Side-chain swaps in a nanobody designed against RimO

The target was the MTTase N-terminal domain of the ribosomal protein uS12 methylthiotransferase RimO from Anaeromyxobacter sp.

Target sequence: TRVYLHTLGCPKNRVDSEVMLGTLTGAGYRLERDPAQADVIVVNTCGFIESAKEESVDAIVELAGMKQEGRCKKLVVTGCLVQRHAEELSAELPEVDHFLGTGAYAEIARVVSDAQA

Starting nanobody, numbered sequentially along the chain: EVQLLESGGGLVQAGDSLRLSCAASGRTSSIRRMGWFRQAPGKEREFVAAILRLFGLKYYADSVKGRFTISRDNAKNTVYLQMNSLKPEDTAIYYCAAGSSLSRRYTRNPNYVDYWGQGTQVTVSS

Backbone model:
């Protein structure tokens, strides 16, 4: 199973993405650098300022296209945008299979495994 | 079916302000963005501004940034374009546009507009 991780926003998101990458590789997932070839896509979002929200929404929408144009079976969205706006995101983005808040990064391998089921 | 009804166009002098409205009616639940395009005589229809339902995110053409403000009244399914510091170059027919795509890339592309209004004329004299 190949996982693409897209990281947006601030330096703290980069650290959180490194934690998630370590968890995924420790669980035996292969990391993919081309989102069109990924079975699972994870988007680590930022939402503290309007331009970061714009970037995050744009990235989610673009990568959701890989469910039709690529190999993506599951789309997971995480990060501070999710932590702050989970209900609104869930209502507006039915293409996203799982939302994880910032406190749940350690659960990424379990969520990716559920996305495969 | 969605219908879009524009209002607020007219003749003004350079430097004036004008506010356009676009009311959406019908089956509006699929609309995820609304906005405005404009077409001057002899030119192609060009993007002006858009507002997304999600977060109220706003996008503007470079030529109008700082002068135009898009806003929305969700209770009325209505979007507004406040046009300040108008210039003769802003003279055009302004079209309300609505679509289901949230992509920033597609927001500026008239081919991804699902519904158009009939247009309202804005004329800015020098």
């Amino acid at each position: 199973t190949r996982v693409y991780l897209h990281t947006l926003g601030c330096p703290k998101n980069r650290v959180d993405s490194e934690v998630m990458l370590g968890t995924l590789t420790g669980a035996g997932y292969r990391l993919e650098r081309d989102p069109a070839q990924a079975d699972v896509i994870v988007v680590n979002t930022c939402g503290f300022i309007e331009s970061a929200k714009e970037e995050s929404v744009d990235a989610i929408v673009e990568l959701a296209g890989m469910k039709q144009e690529g190999r993506c079976k599951k789309l997971v969205v995480t990060g501070c945008l999710v932590q702050r706006h989970a209900e609104e995101l869930s209502a507006e983005l039915p293409e996203v299979d799982h939302f994880l808040g910032t406190g749940a990064y350690a659960e990424i391998a379990r969520v990716v495994s559920d996305a495969q089921a | 079916e969605v219908q879009l009804l524009e209002s607020g166009g007219g003749l003004v002098q350079a430097g004036d302000s004008l506010r356009l409205s676009c009311a959406a009616s019908g089956r509006t639940s699929s609309i995820r963005r609304m906005g405005w395009f404009r077409q001057a005589p002899g030119k192609e229809r060009e993007f002006v501004a858009a507002i997304l339902r999600l977060f109220g995110l706003k996008y503007y053409a470079d030529s109008v940034k700082g002068r135009f403000t898009i806003s929305r009244d969700n209770a009325k399914n209505t979007v507004y374009l406040q046009m300040n510091s108008l210039k003769p170059e802003d003279t055009a027919i302004y079209y309300c546009a609505a679509g289901s795509s949230l992509s920033r890339r597609y927001t500026r592309n008239p081919n991804y507009v699902d519904y158009w209004g009939q247009g309202t004329q804005v004329t800015v004299s020098s």

All structures and changes in binding described here came from calculation, not experiment.

Trial 1. With Y59K, computed binding went up relative to the starting design. Tyr59, in the nanobody's CDR2, had only grazed the target's Glu54, whereas Lys59 formed salt bridges with both Glu54 and Asp58. A flexible, positively charged side chain probably suited these neighboring carboxylates better than an aromatic ring. This variant became the reference, the design against which subsequent swaps were made and judged.

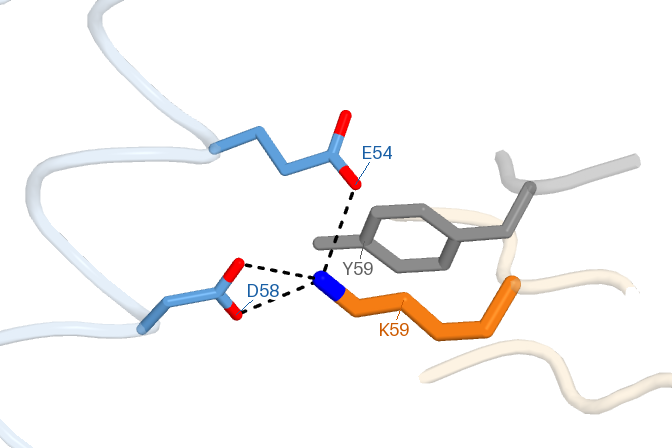
Y59K beside the target's Glu54 and Asp58, with the old side chain in gray, the new one in orange and target residues in blue. These views use one predicted model apiece and draw its polar contacts as dashes; a bond that most other predictions lack is treated as absent in the text.

Trial 2. The swap L54F was strongly disfavored by the calculation. Leu54 of CDR2 had nestled among the target's Val57, Glu88, Leu89, Glu92 and Leu93, but the phenylalanine variant could not be placed reliably on the target. Since both side chains are hydrophobic, the larger, rigid ring may simply have been the wrong shape for the site.

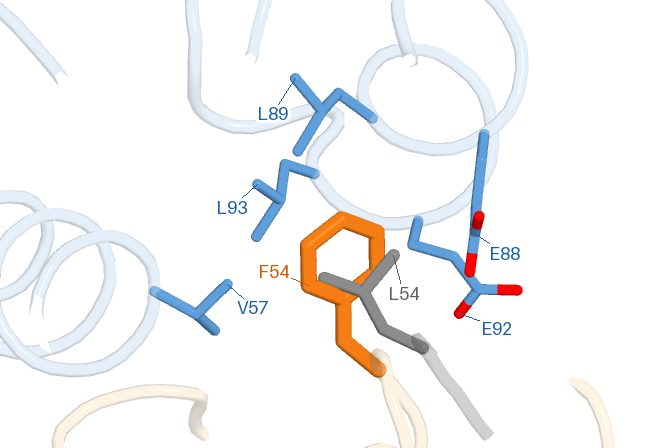
L54F with the target's Val57, Glu88, Leu89, Glu92 and Leu93.

Trial 3. R105Y left computed binding essentially unchanged. In the reference, Arg105 of CDR3 formed a salt bridge with the target's Glu69, while Tyr105 found no lasting partner. Elsewhere in the loop, Tyr106 came to rest against the target's Asp58 and Val61, and Leu102 lost its contact with Val61. These changes may have offset one another, and the swap was not kept.

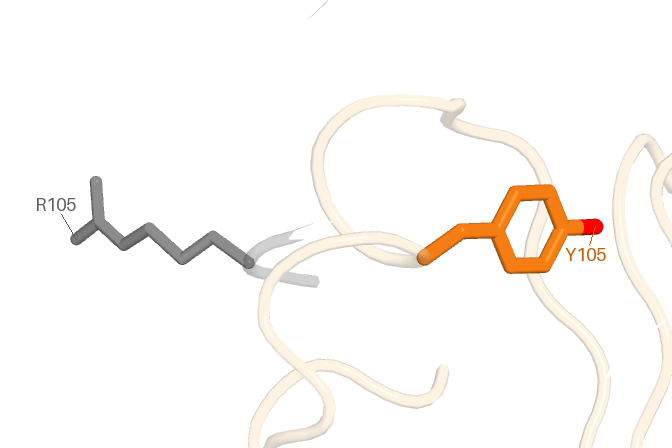
R105Y, with the old binder superimposed on the new pose and no target residue near enough to draw.

Trial 4. The R53Y variant was predicted to bind worse. Arg53 of CDR2 had both lain against the target's Glu92 and paired with its charge. Tyrosine cannot form that salt bridge, which may account for the decline, although the modelled complex was too uncertain to show what the ring did instead.

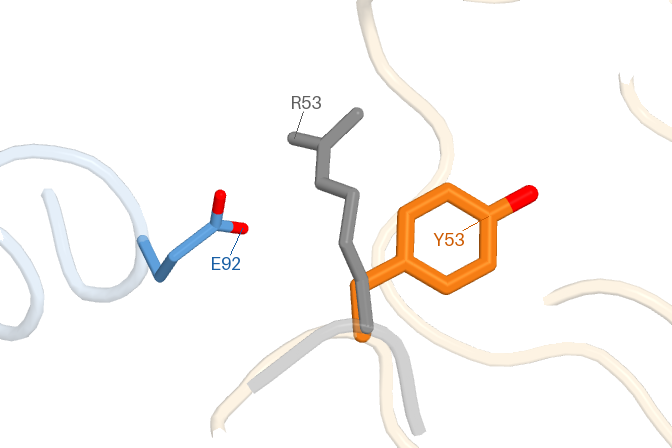
R53Y next to the target's Glu92.

Trial 5. Computed binding went down sharply with R32N. In the reference, Arg32 of CDR1 made a salt bridge with the target's Glu92 and rested against Pro94, in the loop following that helix. The variant gave no dependable binding arrangement. Asparagine is shorter and neutral, so it presumably supplied neither the reach nor the charge of arginine.

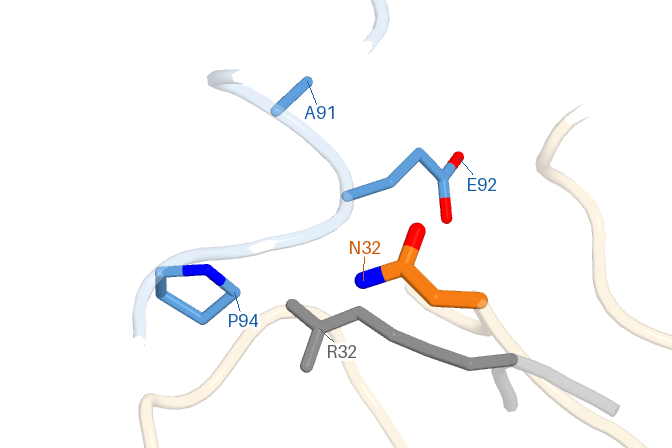
R32N with the target's Ala91, Glu92 and Pro94.

Trial 6. R105H was predicted to bind about as well as the reference, and was not adopted. The salt bridge to the target's Glu69 disappeared, and His105 made no persistent contact in its place. Together with the tyrosine result, this suggested that the ion pair contributed little.

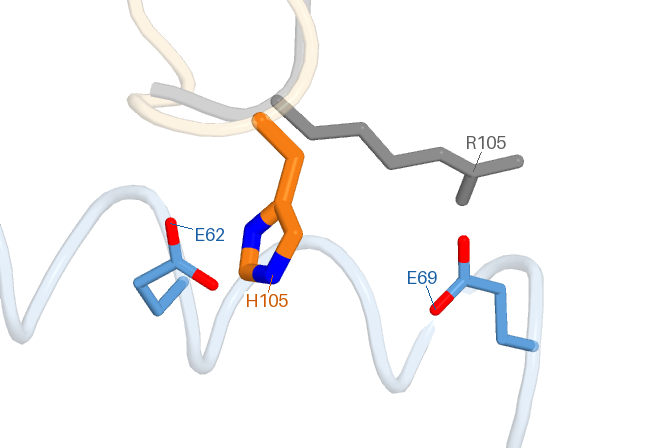
R105H near the target's Glu62 and Glu69.

Trial 7. The calculation disfavored R53K. Lys53 preserved both the packing against the target's Glu92 and the salt bridge to it, so the contacts did not explain the loss. With tyrosine and lysine both falling short, the position may depend on arginine's flat guanidinium group, which can engage a carboxylate through paired hydrogen bonds.

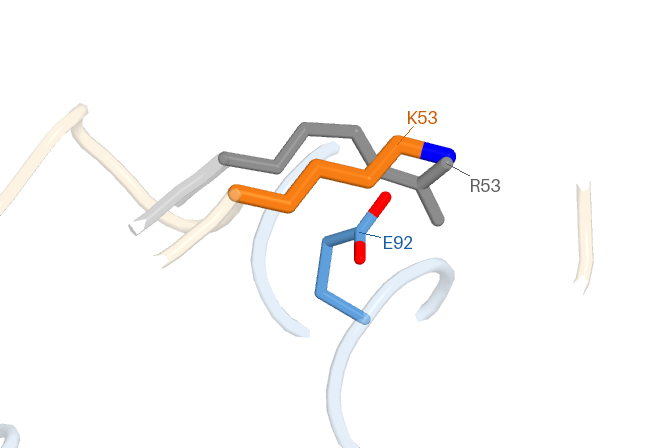
R53K beside the target's Glu92.

Trial 8. After L54N, the nanobody was predicted to bind much worse. Leucine's contacts with the target's Val57, Leu89, Leu93 and nearby glutamates gave way to an ill-defined complex. Asparagine is close to leucine in size but polar, and burying its amide among hydrocarbon side chains would be costly. Read alongside L54F, this pointed to a need for both nonpolar character and a suitable shape.

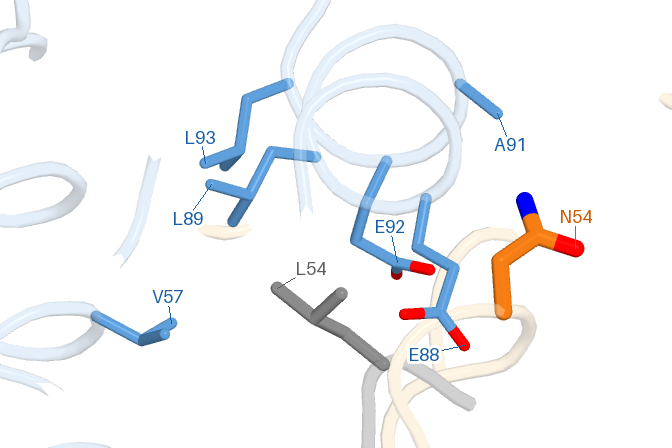
L54N among the target's Val57, Glu88, Leu89, Ala91, Glu92 and Leu93.

Trial 9. R32Y produced a large drop in computed binding. Arg32 had engaged the target's Glu92 and Pro94, and with tyrosine there the nanobody's placement became uncertain. An aromatic ring can in principle stack on proline, but bulk was apparently no substitute for a flexible, positively charged side chain.

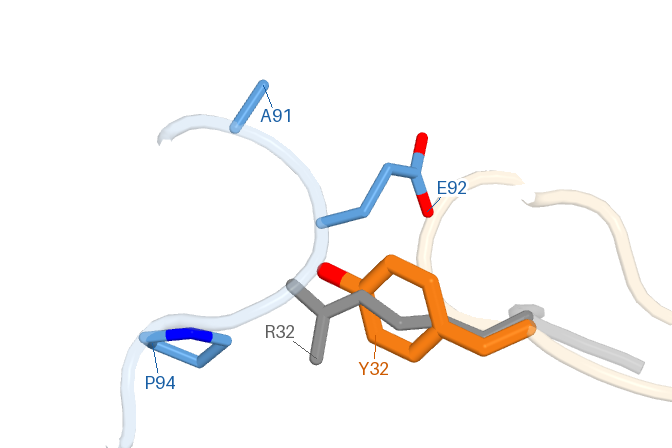
R32Y with the target's Ala91, Glu92 and Pro94.

Trial 10. R32I was also disfavored by the calculation, though less severely than asparagine or tyrosine. Ile32 merely brushed the target's Glu92, without arginine's salt bridge or its contact with Pro94. Lost charge was again a plausible cause, but the contacts did not reveal why isoleucine cost less.

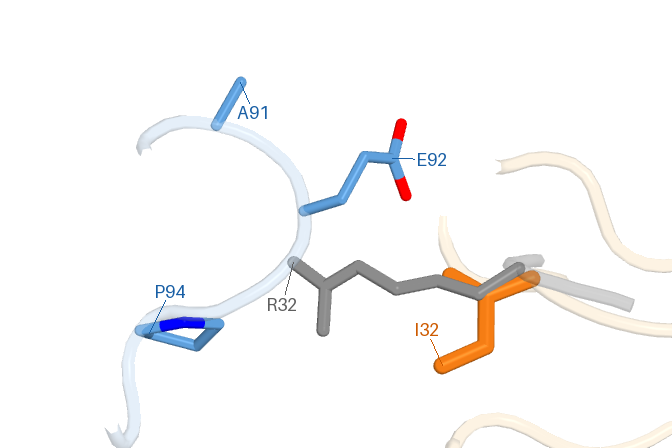
R32I near the target's Ala91, Glu92 and Pro94.

Trial 11. With Y106Q, computed binding went up markedly. Neither tyrosine nor glutamine at this CDR3 position was in steady contact with the target, although Arg32 in CDR1 gained a hydrogen bond to the backbone of the target's Glu92. The effect was therefore probably indirect, perhaps a change in how the loops settled once the ring was gone. The design carrying Y59K+Y106Q became the reference.

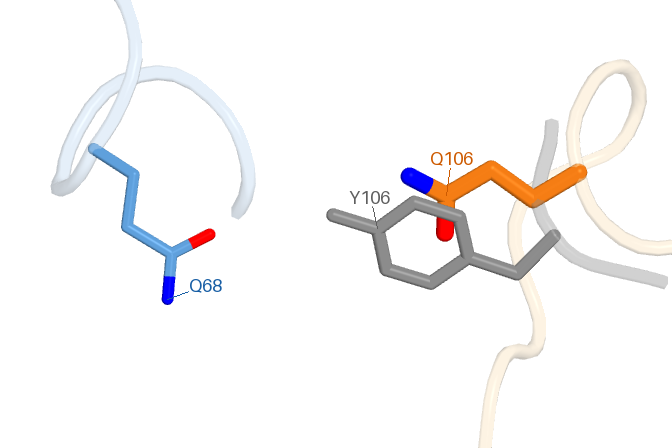
Y106Q in the vicinity of the target's Gln68.

Trial 12. The calculation favored S101G. This CDR3 residue had no consistent contact with the target either before or after the swap, so the contacts offered no explanation. Glycine allows backbone angles that serine disfavors, and may have helped the loop position the adjacent Leu102. The swap was carried forward, making Y59K+Y106Q+S101G the reference.

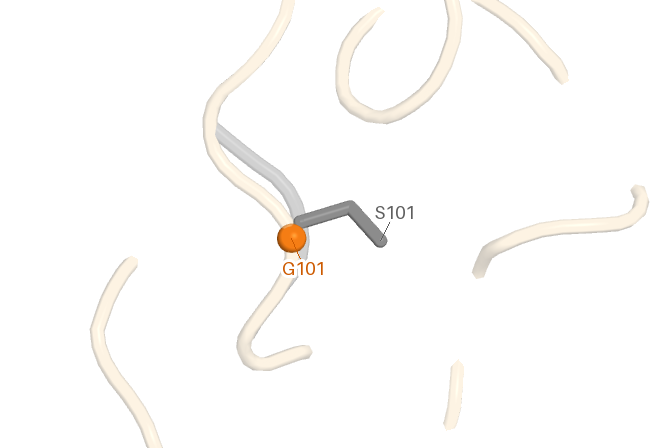
S101G, with no target residue close enough to be shown.

Trial 13. The R32D variant was predicted to bind far worse. In this reference, Arg32 hydrogen-bonded to the backbone of the target's Glu92 and formed a salt bridge with Glu95. Asp32 made only glancing contact with Glu92, and a backbone hydrogen bond between the nanobody's Arg104 and the target's Glu62 was also lost. Like the earlier replacements here, aspartate removed the positive charge, and it probably added repulsion from the glutamates.

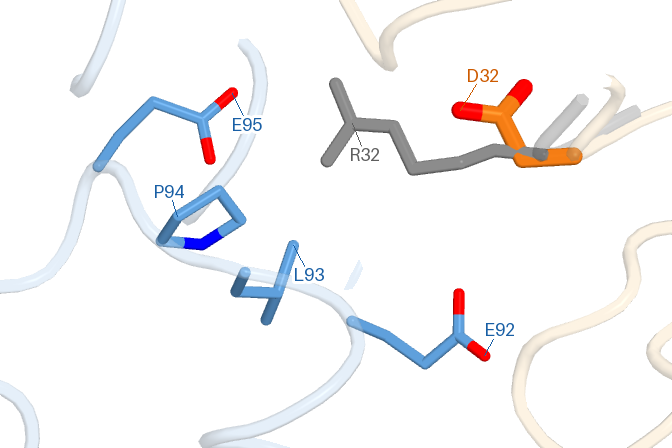
R32D with the target's Glu92, Leu93, Pro94 and Glu95.

Trial 14. Computed binding went down steeply with L102F. Leu102 of CDR3 had lain against the target's Val61. Phe102 kept that contact and also reached Leu93, but the backbone hydrogen bond from the nanobody's Arg104 to the target's Glu62 disappeared. The larger ring may have displaced the loop, at a cost that the extra hydrophobic contact did not repay.

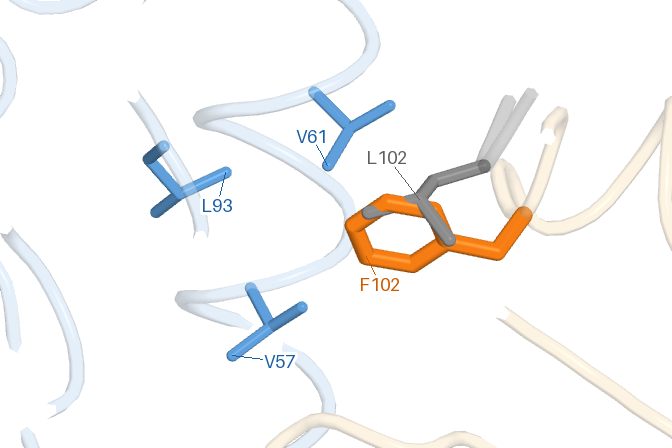
L102F with the target's Val57, Val61 and Leu93.

Trial 15. F55R was heavily disfavored by the calculation. Phe55 of CDR2 had sat between helices of the target, enclosed by Lys53, Val57, Leu81, His85, Glu88 and Leu89. No trustworthy pose emerged with arginine. Despite the target's many acidic residues, this largely nonpolar pocket was probably a poor place to bury a charge.

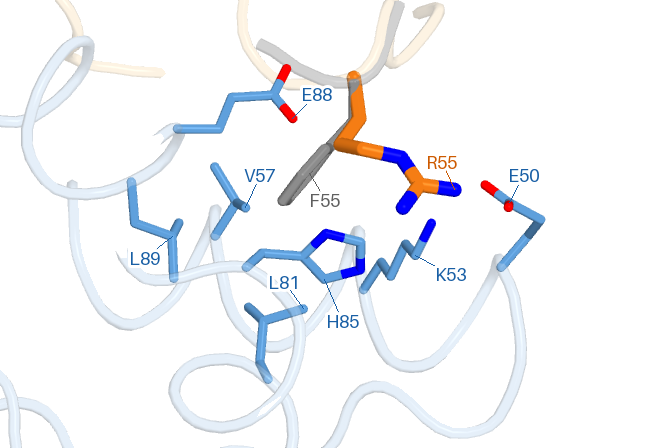
F55R, with the variant overlaid on the earlier design's pose, among the target's Glu50, Lys53, Val57, Leu81, His85, Glu88 and Leu89.

Trial 16. With F55M, the nanobody was predicted to bind much worse. Met55 retained most of phenylalanine's neighbors on the target and made a backbone hydrogen bond to Glu88, but no longer reached Leu81. The nanobody's Ser103 gained contact with the target's Glu62, while Lys59 lost its salt bridge to Glu54. Since neither methionine nor arginine could stand in for phenylalanine, the pocket seemed to call for the breadth and rigidity of a ring.

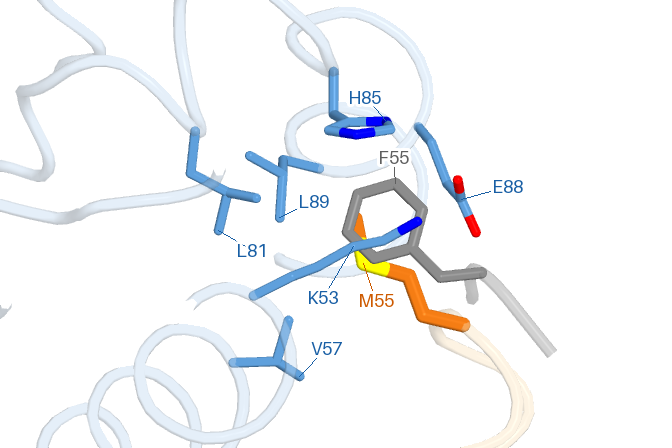
F55M among the target's Lys53, Val57, Leu81, His85, Glu88 and Leu89.

The best design overall carried Y59K+Y106Q+S101G. It was predicted to bind far better than the starting nanobody, and its interface was modelled with confidence.

Final sequence: EVQLLESGGGLVQAGDSLRLSCAASGRTSSIRRMGWFRQAPGKEREFVAAILRLFGLKKYADSVKGRFTISRDNAKNTVYLQMNSLKPEDTAIYYCAAGSGLSRRQTRNPNYVDYWGQGTQVTVSS

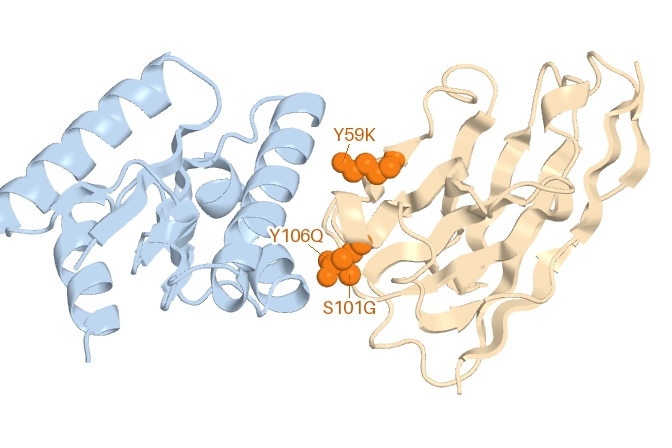
The whole final complex, with the target in pale blue, the nanobody in pale orange and the side chains that differ from the start as orange spheres.

The predictions favored a binder with a closely fitted hydrophobic center and positive charges around it. At the center, nanobody position 55 called for phenylalanine, reaching the target's Leu81 between Val57, His85 and Leu89. Position 54 called for leucine against Val57, Leu89 and Leu93, and position 102 for leucine against Val61. The nanobody's Leu57 also lay against the target's Glu54 and Val57, but was never varied.

Around that center, the calculation preferred arginine at position 32 for the target's Glu92 and Glu95, arginine at 53 for Glu92, and lysine at 59 for Glu54 and Asp58. Not every salt bridge mattered, since Arg105 could give up its pairing with Glu69 at little predicted cost. Glycine at 101 and glutamine at 106 were favored without steadily touching the target, possibly through their effect on the shape of CDR3.

The swaps to avoid, according to the predictions, were those that enlarged Leu54 or Leu102 to phenylalanine, put a polar or charged group at 54 or 55, traded the ring at 55 for a flexible chain, or replaced Arg32 or Arg53, even with lysine in the case of Arg53.